# Fitting a minibinder to a helical face of a vWA domain-containing protein

A surface that mixes oily and charged side chains poses two problems at once: a binder must cover the nonpolar groups closely while leaving the charges either paired or wet. The target here, a vWA domain-containing protein from Brevibacillus sp. LEMMJ03, offers such a surface on its helices and an intervening loop.

Target sequence: FKPAGWTPIALALEQAQKDLQSYKGEQNTNIIYLVSDGIETCGGDPVEVAKQLADSDVTPIVNVVGFGADGEAQRQLKQVAEAAGGRYVLIQDQQELKKEFEQASKIARKWIEWKRGATYDALSEKLSQGVEISVYGSTWQRMSVRESYNFLSAFYELERRKILDKSTITKLKEIEKTQSKLIKQRGDEMKTFLENLNAKTYKEAIDAINRQYSENVKRN

Starting binder: DSFFERFFRRLLEELLGPDESEDEALEKLFEVLRKPSSLMALARSGRASTSESRRFARAFRAEDSMSFSDLAIAAVEGFLEVRKRKKKS

Backbone model:
């Protein structure tokens, strides 16, 4: 950063977007500090460029620091900050500027550490739920196999005791075979449903973490 | 006759009709035969919620060595009795 006396605001924002291209994605929060003492003088539209930057793949937060700016310059600089989803701060001298940067850096580091921890917790929960779903699926299949064994054992006894004839036992075995296949299929369908729900829940948690991080960094 | 044979006979009375084919009757019997596994699990867990399932659970716990095959035999004997009686009507 350097104080910009007559540096075009729109050009500075475009250059910052170019510099940040390597950090794009939902997993990153990019913060730009624009320091200016004046109104755009080079024919650009800094509010429009700020809007485009806020909507871009890099999704930066642009905080604007007015250094000795007059009333009209302050209004323009506030518009730029608002368009990019950031905040505006008026600074009177170089010591205040240094303090503002140090405070913002400390706040950003705090929220980066929070995001890392919250992301780890969300991933840990997804993995833990994945293990439980796998156990659920295995238990369903094991119980299905046990039920088939119980039926076969019962059919053997019914035939041995001559309670049912072989023709009837054969028909019951066919019914059991068909039903066993359907039960196993239902178990696979339920496991898949739970796996999809777990993945969706994880994604929603990550999206919420990223939104909260961005909101809290912008506020400061 | 045992509590279990009477239990299954009652279920089968409501389920079986007099003009059903043997295949239709056997599918209904199989449906009833699947009840022992479910009811045994409920009885062991204490999660029986209907008056009928609670009565089954009490009887099942009282019969310390009742197997799935024992319950299946009772169900089939009930089936044969209901089937014979309805064919005569």

All structures and effects described here are computed by modelling the complex, and none is measured. Each candidate is made from, and compared with, the best design so far, called the incumbent. The binder has 89 residues, so every residue numbered above that belongs to the target.

## Helix 2 beside K171

The first candidate is E22P/E31A. Both sit in binder helix 2, where E22 grazes T168 and K171 and E31 makes no lasting contact. Predicted engagement of the target wanes sharply. The model finds no reliable placement, perhaps because proline disturbs the helix.

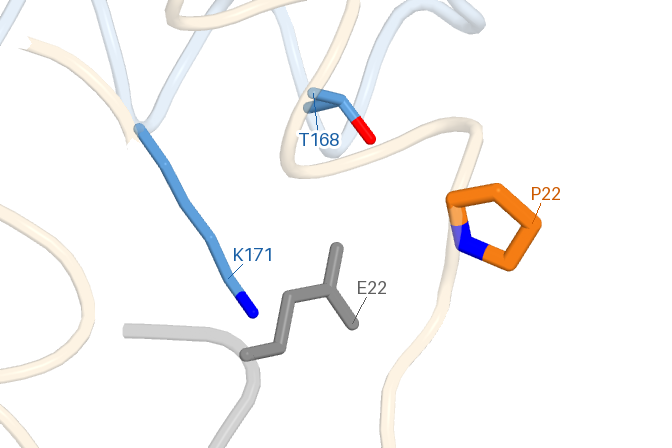
E22P overlaid on the incumbent's pose near T168 and K171, with the old side chain gray, the new one orange and target residues blue. Each close-up shows one of several predicted models, with close polar atoms joined by dashes; the description keeps to bonds found in a majority of the models.

E22K/E77N changes the same glutamate and another, in helix 4, that brushes I163. As far as binding goes, the pair is predicted to be highly detrimental. No clear pose emerges; lysine may repel K171, though the substitutions are not tested separately.

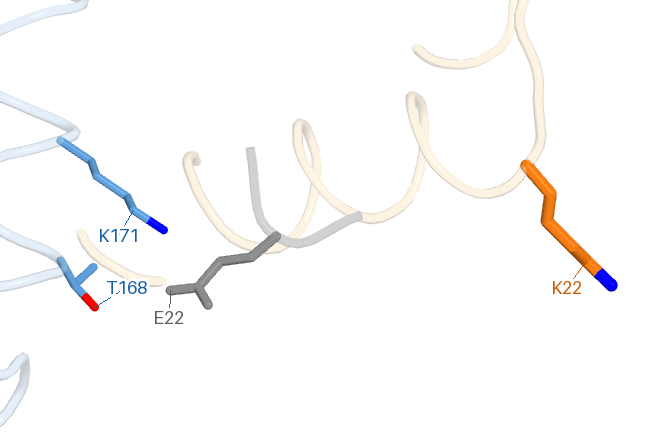
E22K overlaid beside T168 and K171.

E22Q/D23F/L26R/R34F reaches further along helix 2. D23 forms a salt bridge with K171, L26 rests on T168, K171 and L172, and R34 lies against F151. Judged against the incumbent, the modelled hold is much looser. The placement is uncertain, plausibly because K171 loses its acidic neighbours and gains a positive one.

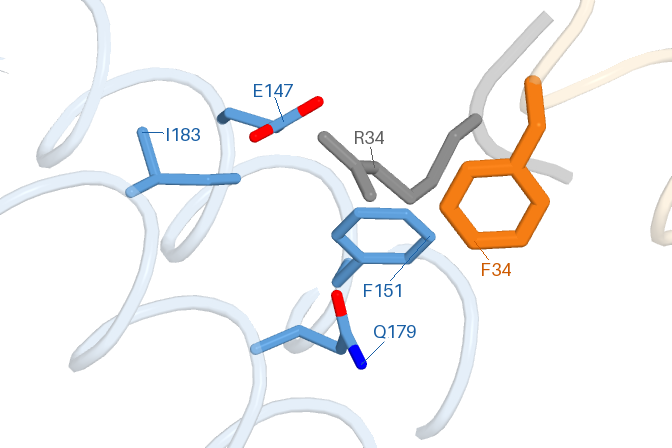
R34F overlaid among E147, F151, Q179 and I183.

## Helices 2 and 4 and their surroundings

L26V/L29I/F30A/E77P alters L26, the lightly touching E77, L29 at the edge of L172, and F30, which nestles among F151, I175, E176 and Q179. Relative to the incumbent, it is predicted to bind far worse. It has no dependable pose. Smaller side chains probably leave a cavity, and proline may strain helix 4.

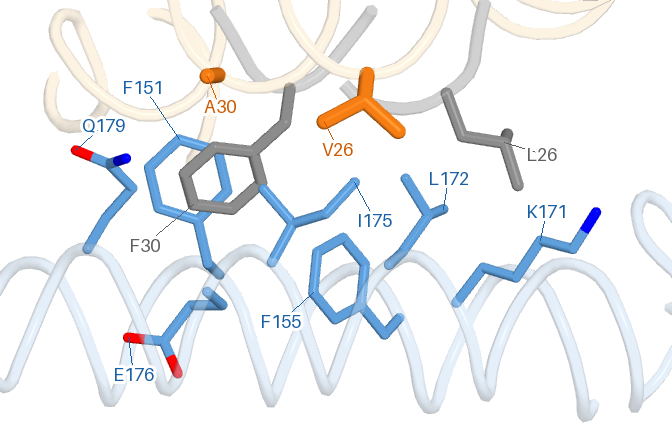
F30A and L26V with F151, K171, L172, I175 and Q179.

D23W/R34W/A72W/I73Y replaces the partners of K171 and F151, along with A72, which skims A154, and I73, which fits against L158, R161 and I163. Computed engagement drops steeply. The binder finds no settled position, suggesting that so many large rings crowd the interface.

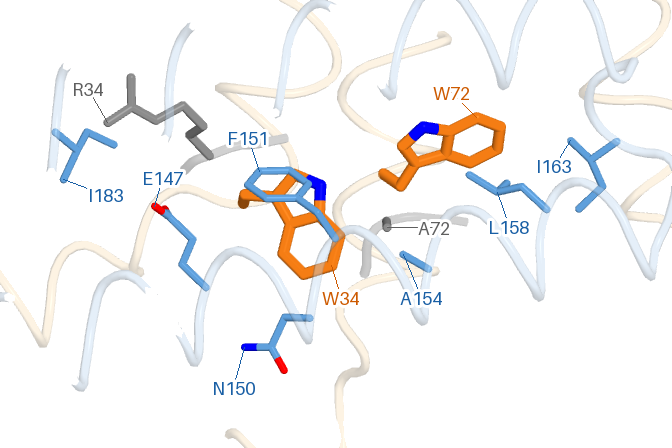
R34W and A72W overlaid near E147, F151, A154 and L158.

In E5T/A41R/F60D/S69P, only S69 of helix 4 starts with a steady contact, against A154. The set is predicted to be detrimental to binding. Its pose is unresolved. Proline could distort helix 4, or aspartate in place of F60 could unsettle the binder's own fold.

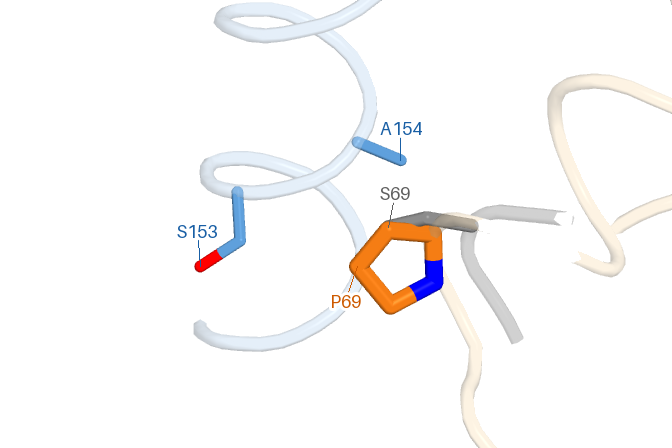
S69P beside S153 and A154.

E5S/D64G changes a helix 1 residue and a loop residue, neither in regular contact with the target. The predicted hold is about as firm as the incumbent's. The replacements also stay clear of the target, which probably explains the tolerance.

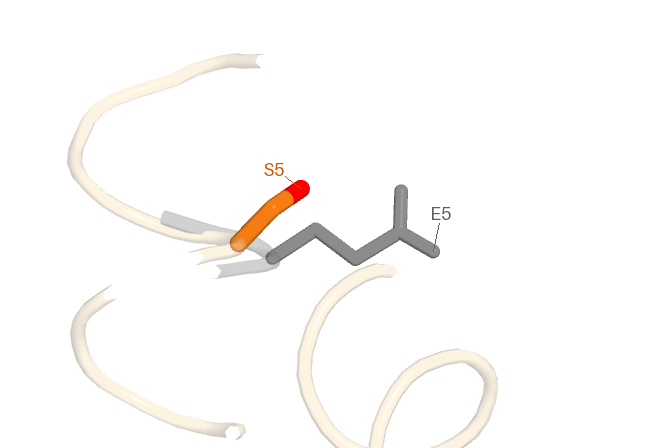
E5S, with no target residue close enough to draw.

D23N/S37H/I73D/L80T changes the K171 bridge, S37 at the fringe of E147, I73, and L80, which leans on L164. It is expected to bind far worse than the incumbent. No trustworthy pose remains. Aspartate might seem to suit R161, but beside L158 and I163 it would likely pay heavily for shedding water.

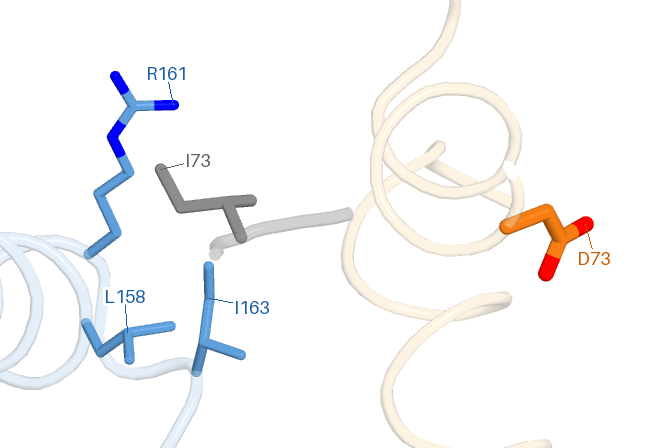
I73D overlaid against L158, R161 and I163.

## Around F151 and I175

F30Y/F68V alters the phenylalanines that meet F151 from separate helices; F68, in helix 4, also covers N150 and A154. Modelled engagement weakens greatly. The complex is poorly defined. Tyrosine may bury an unpaired hydroxyl, while valine offers less surface than a ring.

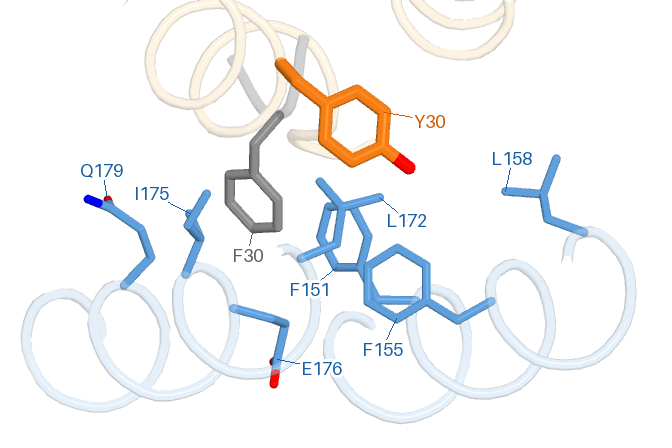
F30Y overlaid among F151, F155, I175, E176 and Q179.

F30L/F68H revisits the same residues flanking F151. For binding, this pairing is predicted to be strongly detrimental. The model cannot place it with confidence. Leucine keeps the greasiness and histidine keeps a ring, so the site may need both properties together, at one position or both.

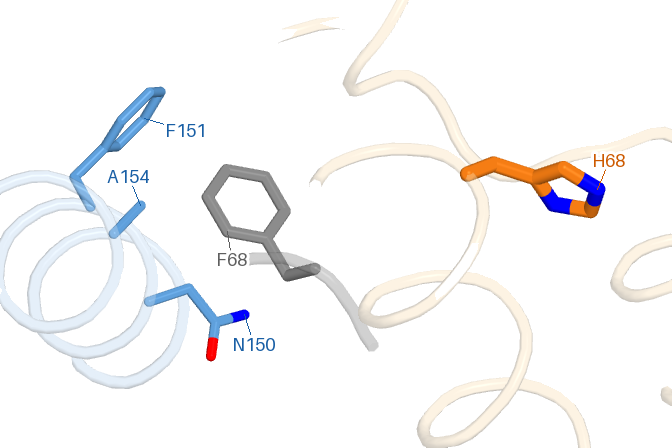
F68H overlaid near N150, F151 and A154.

E22D/L26V/F30G/E77Q changes two peripheral glutamates and the residues lying on L172 and I175. Against the incumbent, its computed grip is far looser. No convincing pose is found. Glycine removes the ring entirely and favors helices poorly, either of which could matter.

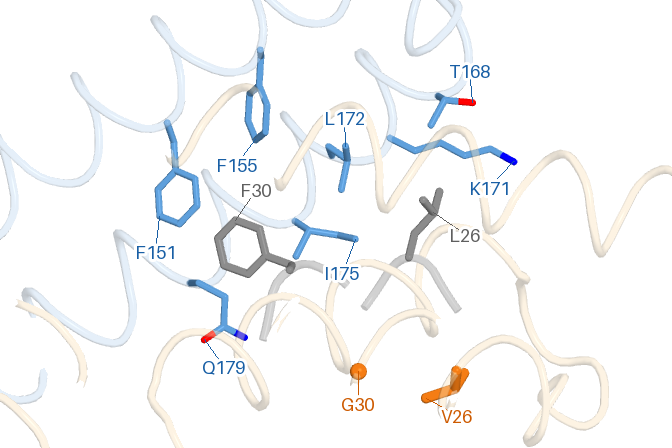
L26V and F30G overlaid with F151, T168, K171, L172 and I175.

L26V/E27Q/R34E/L80F replaces residues resting on L172, I175, F151 and L164, respectively. The prediction is much poorer binding than the incumbent's. The arrangement is again uncertain. Valine may reach less far than leucine, and glutamate at 34 may repel nearby E147.

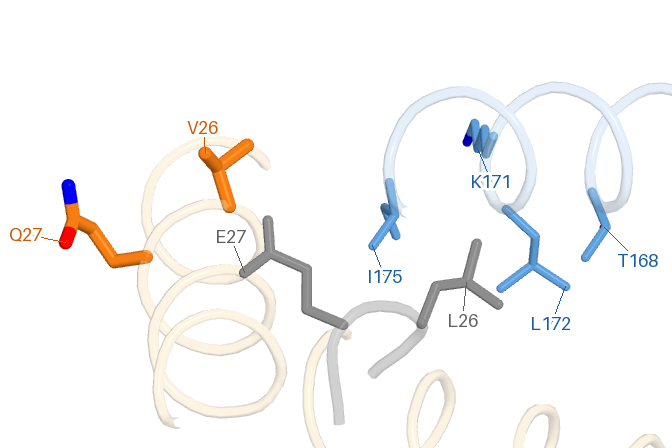
L26V and E27Q overlaid beside T168, K171, L172 and I175.

## The rim and the contacts it surrounds

L15R/D64G changes helix 1 and the loop, at positions without steady target contact. Predicted engagement intensifies, and this candidate becomes the incumbent. Neither new residue touches the target, but R34 leaves F151 for a salt bridge with E147. D64G had little effect alongside E5S, which hints at an indirect role for L15R, though the contacts do not reveal how.

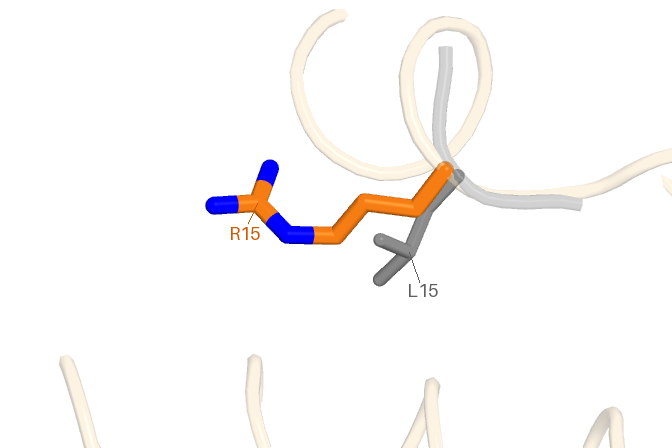
L15R, with no target residue near enough to show.

E22P/R34Y replaces residues that, in this incumbent, form salt bridges with K171 and E147, respectively. The pair is predicted to be very detrimental to binding. No reliable pose appears. Proline's effect on helix 2 is a plausible cause, and the result says little about tyrosine alone.

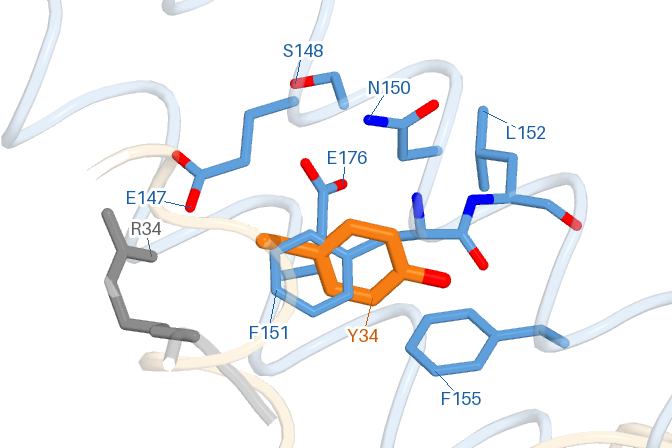
R34Y overlaid near E147, N150, F151 and F155.

D23Y/L26Q/E27M/I73D changes the K171 bridge and residues lying on L172, I175 and L158. Judged against the incumbent, the expected hold is much looser. The binder has no clear placement, perhaps because both helices now present polar groups to nonpolar surface.

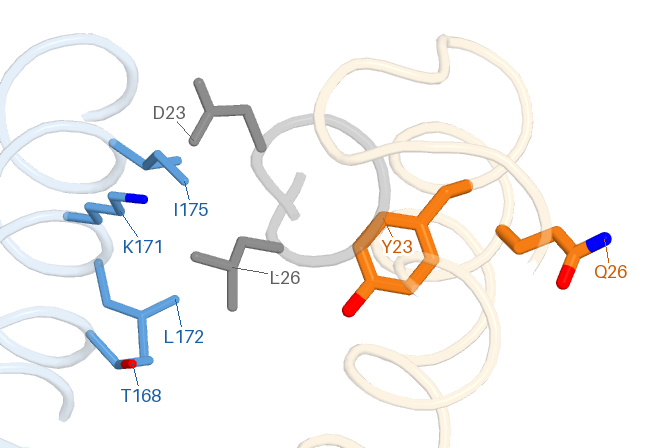
L26Q and D23Y overlaid with T168, K171, L172 and I175.

D23Y/F30M/L33I/F68Y alters the partner of K171 and the cluster around F151, which includes L33. Relative to the incumbent, it is predicted to bind far worse. Its pose is indeterminate. Even conservative changes may spoil a close fit, although the lost salt bridge could also be responsible.

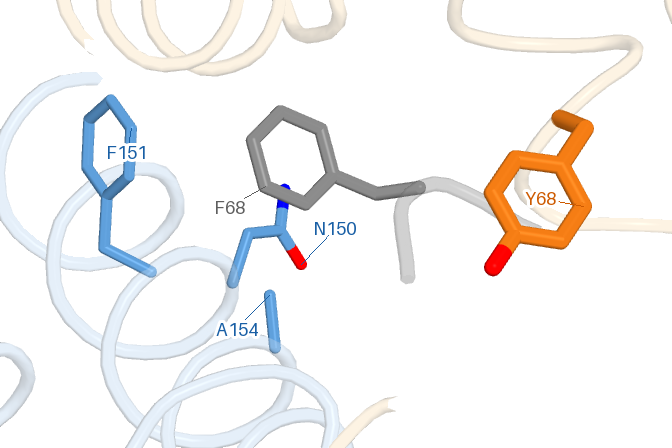
F68Y overlaid against N150, F151 and A154.

L29F/R34Y/P36I/V76A changes L29 at the edge of L172, R34 paired with E147, the noncontacting P36 in helix 2, and V76, which touches L158 and L164 from helix 4. Modelled engagement strengthens, making this the incumbent. F29 now settles on L172, and Y34 spreads across E147, F151 and I183. I36 stays off the target, A76 keeps only L158, and the E22 bridge to K171 disappears.

Wider aromatic coverage may outweigh the lost ion pairs, and removing proline may steady the helix. No single substitution can take the credit: R34Y also featured in the much weaker prediction for E22P/R34Y, so its companions evidently matter.

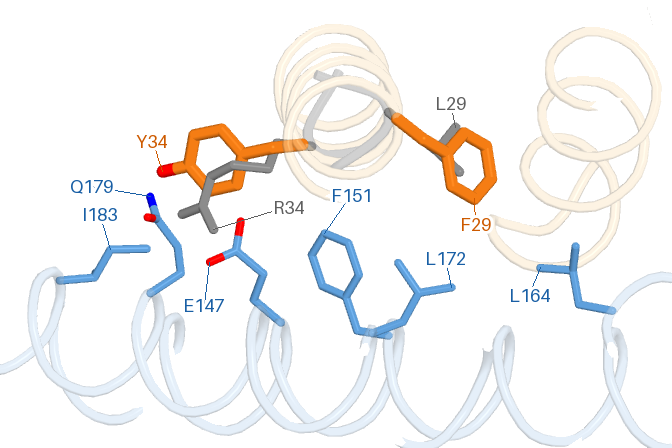
R34Y and L29F with E147, F151, L172 and I183.

D23Y/L26W/I73D/A76Y replaces the partners of K171 and L172, plus the helix 4 residues on L158. As far as binding goes, the computed effect is severely detrimental. No credible pose results. The larger rings may not fit, and aspartate again faces a largely oily patch.

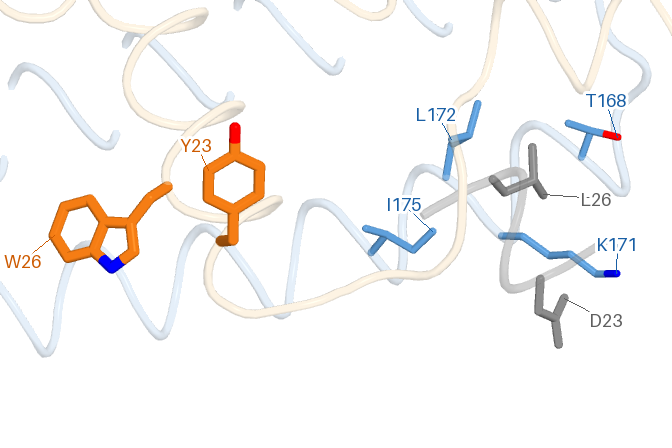
L26W and D23Y overlaid near T168, K171, L172 and I175.

## What the site asks of a binder

The best design carries L15R/L29F/R34Y/P36I/D64G/V76A. It is predicted to bind far better than the starting binder, with a confidently modelled interface.

Final binder: DSFFERFFRRLLEERLGPDESEDEALEKFFEVLYKISSLMALARSGRASTSESRRFARAFRAEGSMSFSDLAIAAAEGFLEVRKRKKKS

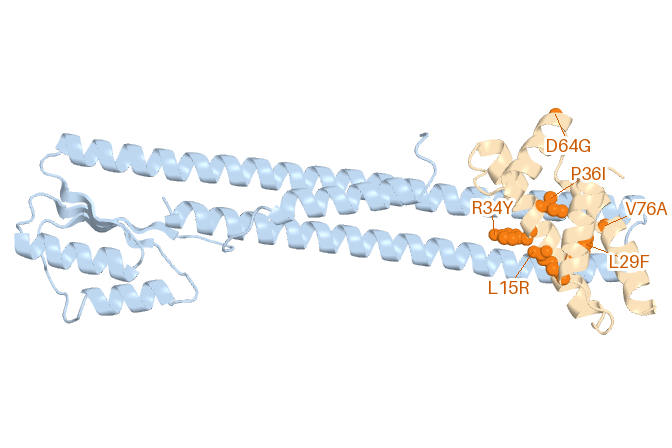
The whole final complex, with the target pale blue, the binder pale orange and side chains that differ from the start as orange spheres.

The predictions favor a nonpolar face built from two helices. Around the target's F151, they favor phenylalanine at binder positions 30 and 68, supported by L33 and Y34; F30 also reaches F155 and I175. L26 and F29 cover L172, E27 lies along I175, and an acidic D23 pairs with K171. On helix 4, aliphatic I73, small A76 and L80 cover the patch formed by L158, I163 and L164, while S69 hydrogen-bonds to the backbone of A154.

The predictions disfavor shrinking or polarizing residues 26, 30, 68 and 73, removing the charge at 23, introducing proline into the contacting helices, and adding bulk where the fit is already close. Since every candidate combines substitutions, these preferences are inferences from groups of changes. Within that limit, the models favor keeping the central packing and extending aromatic contact at its edges.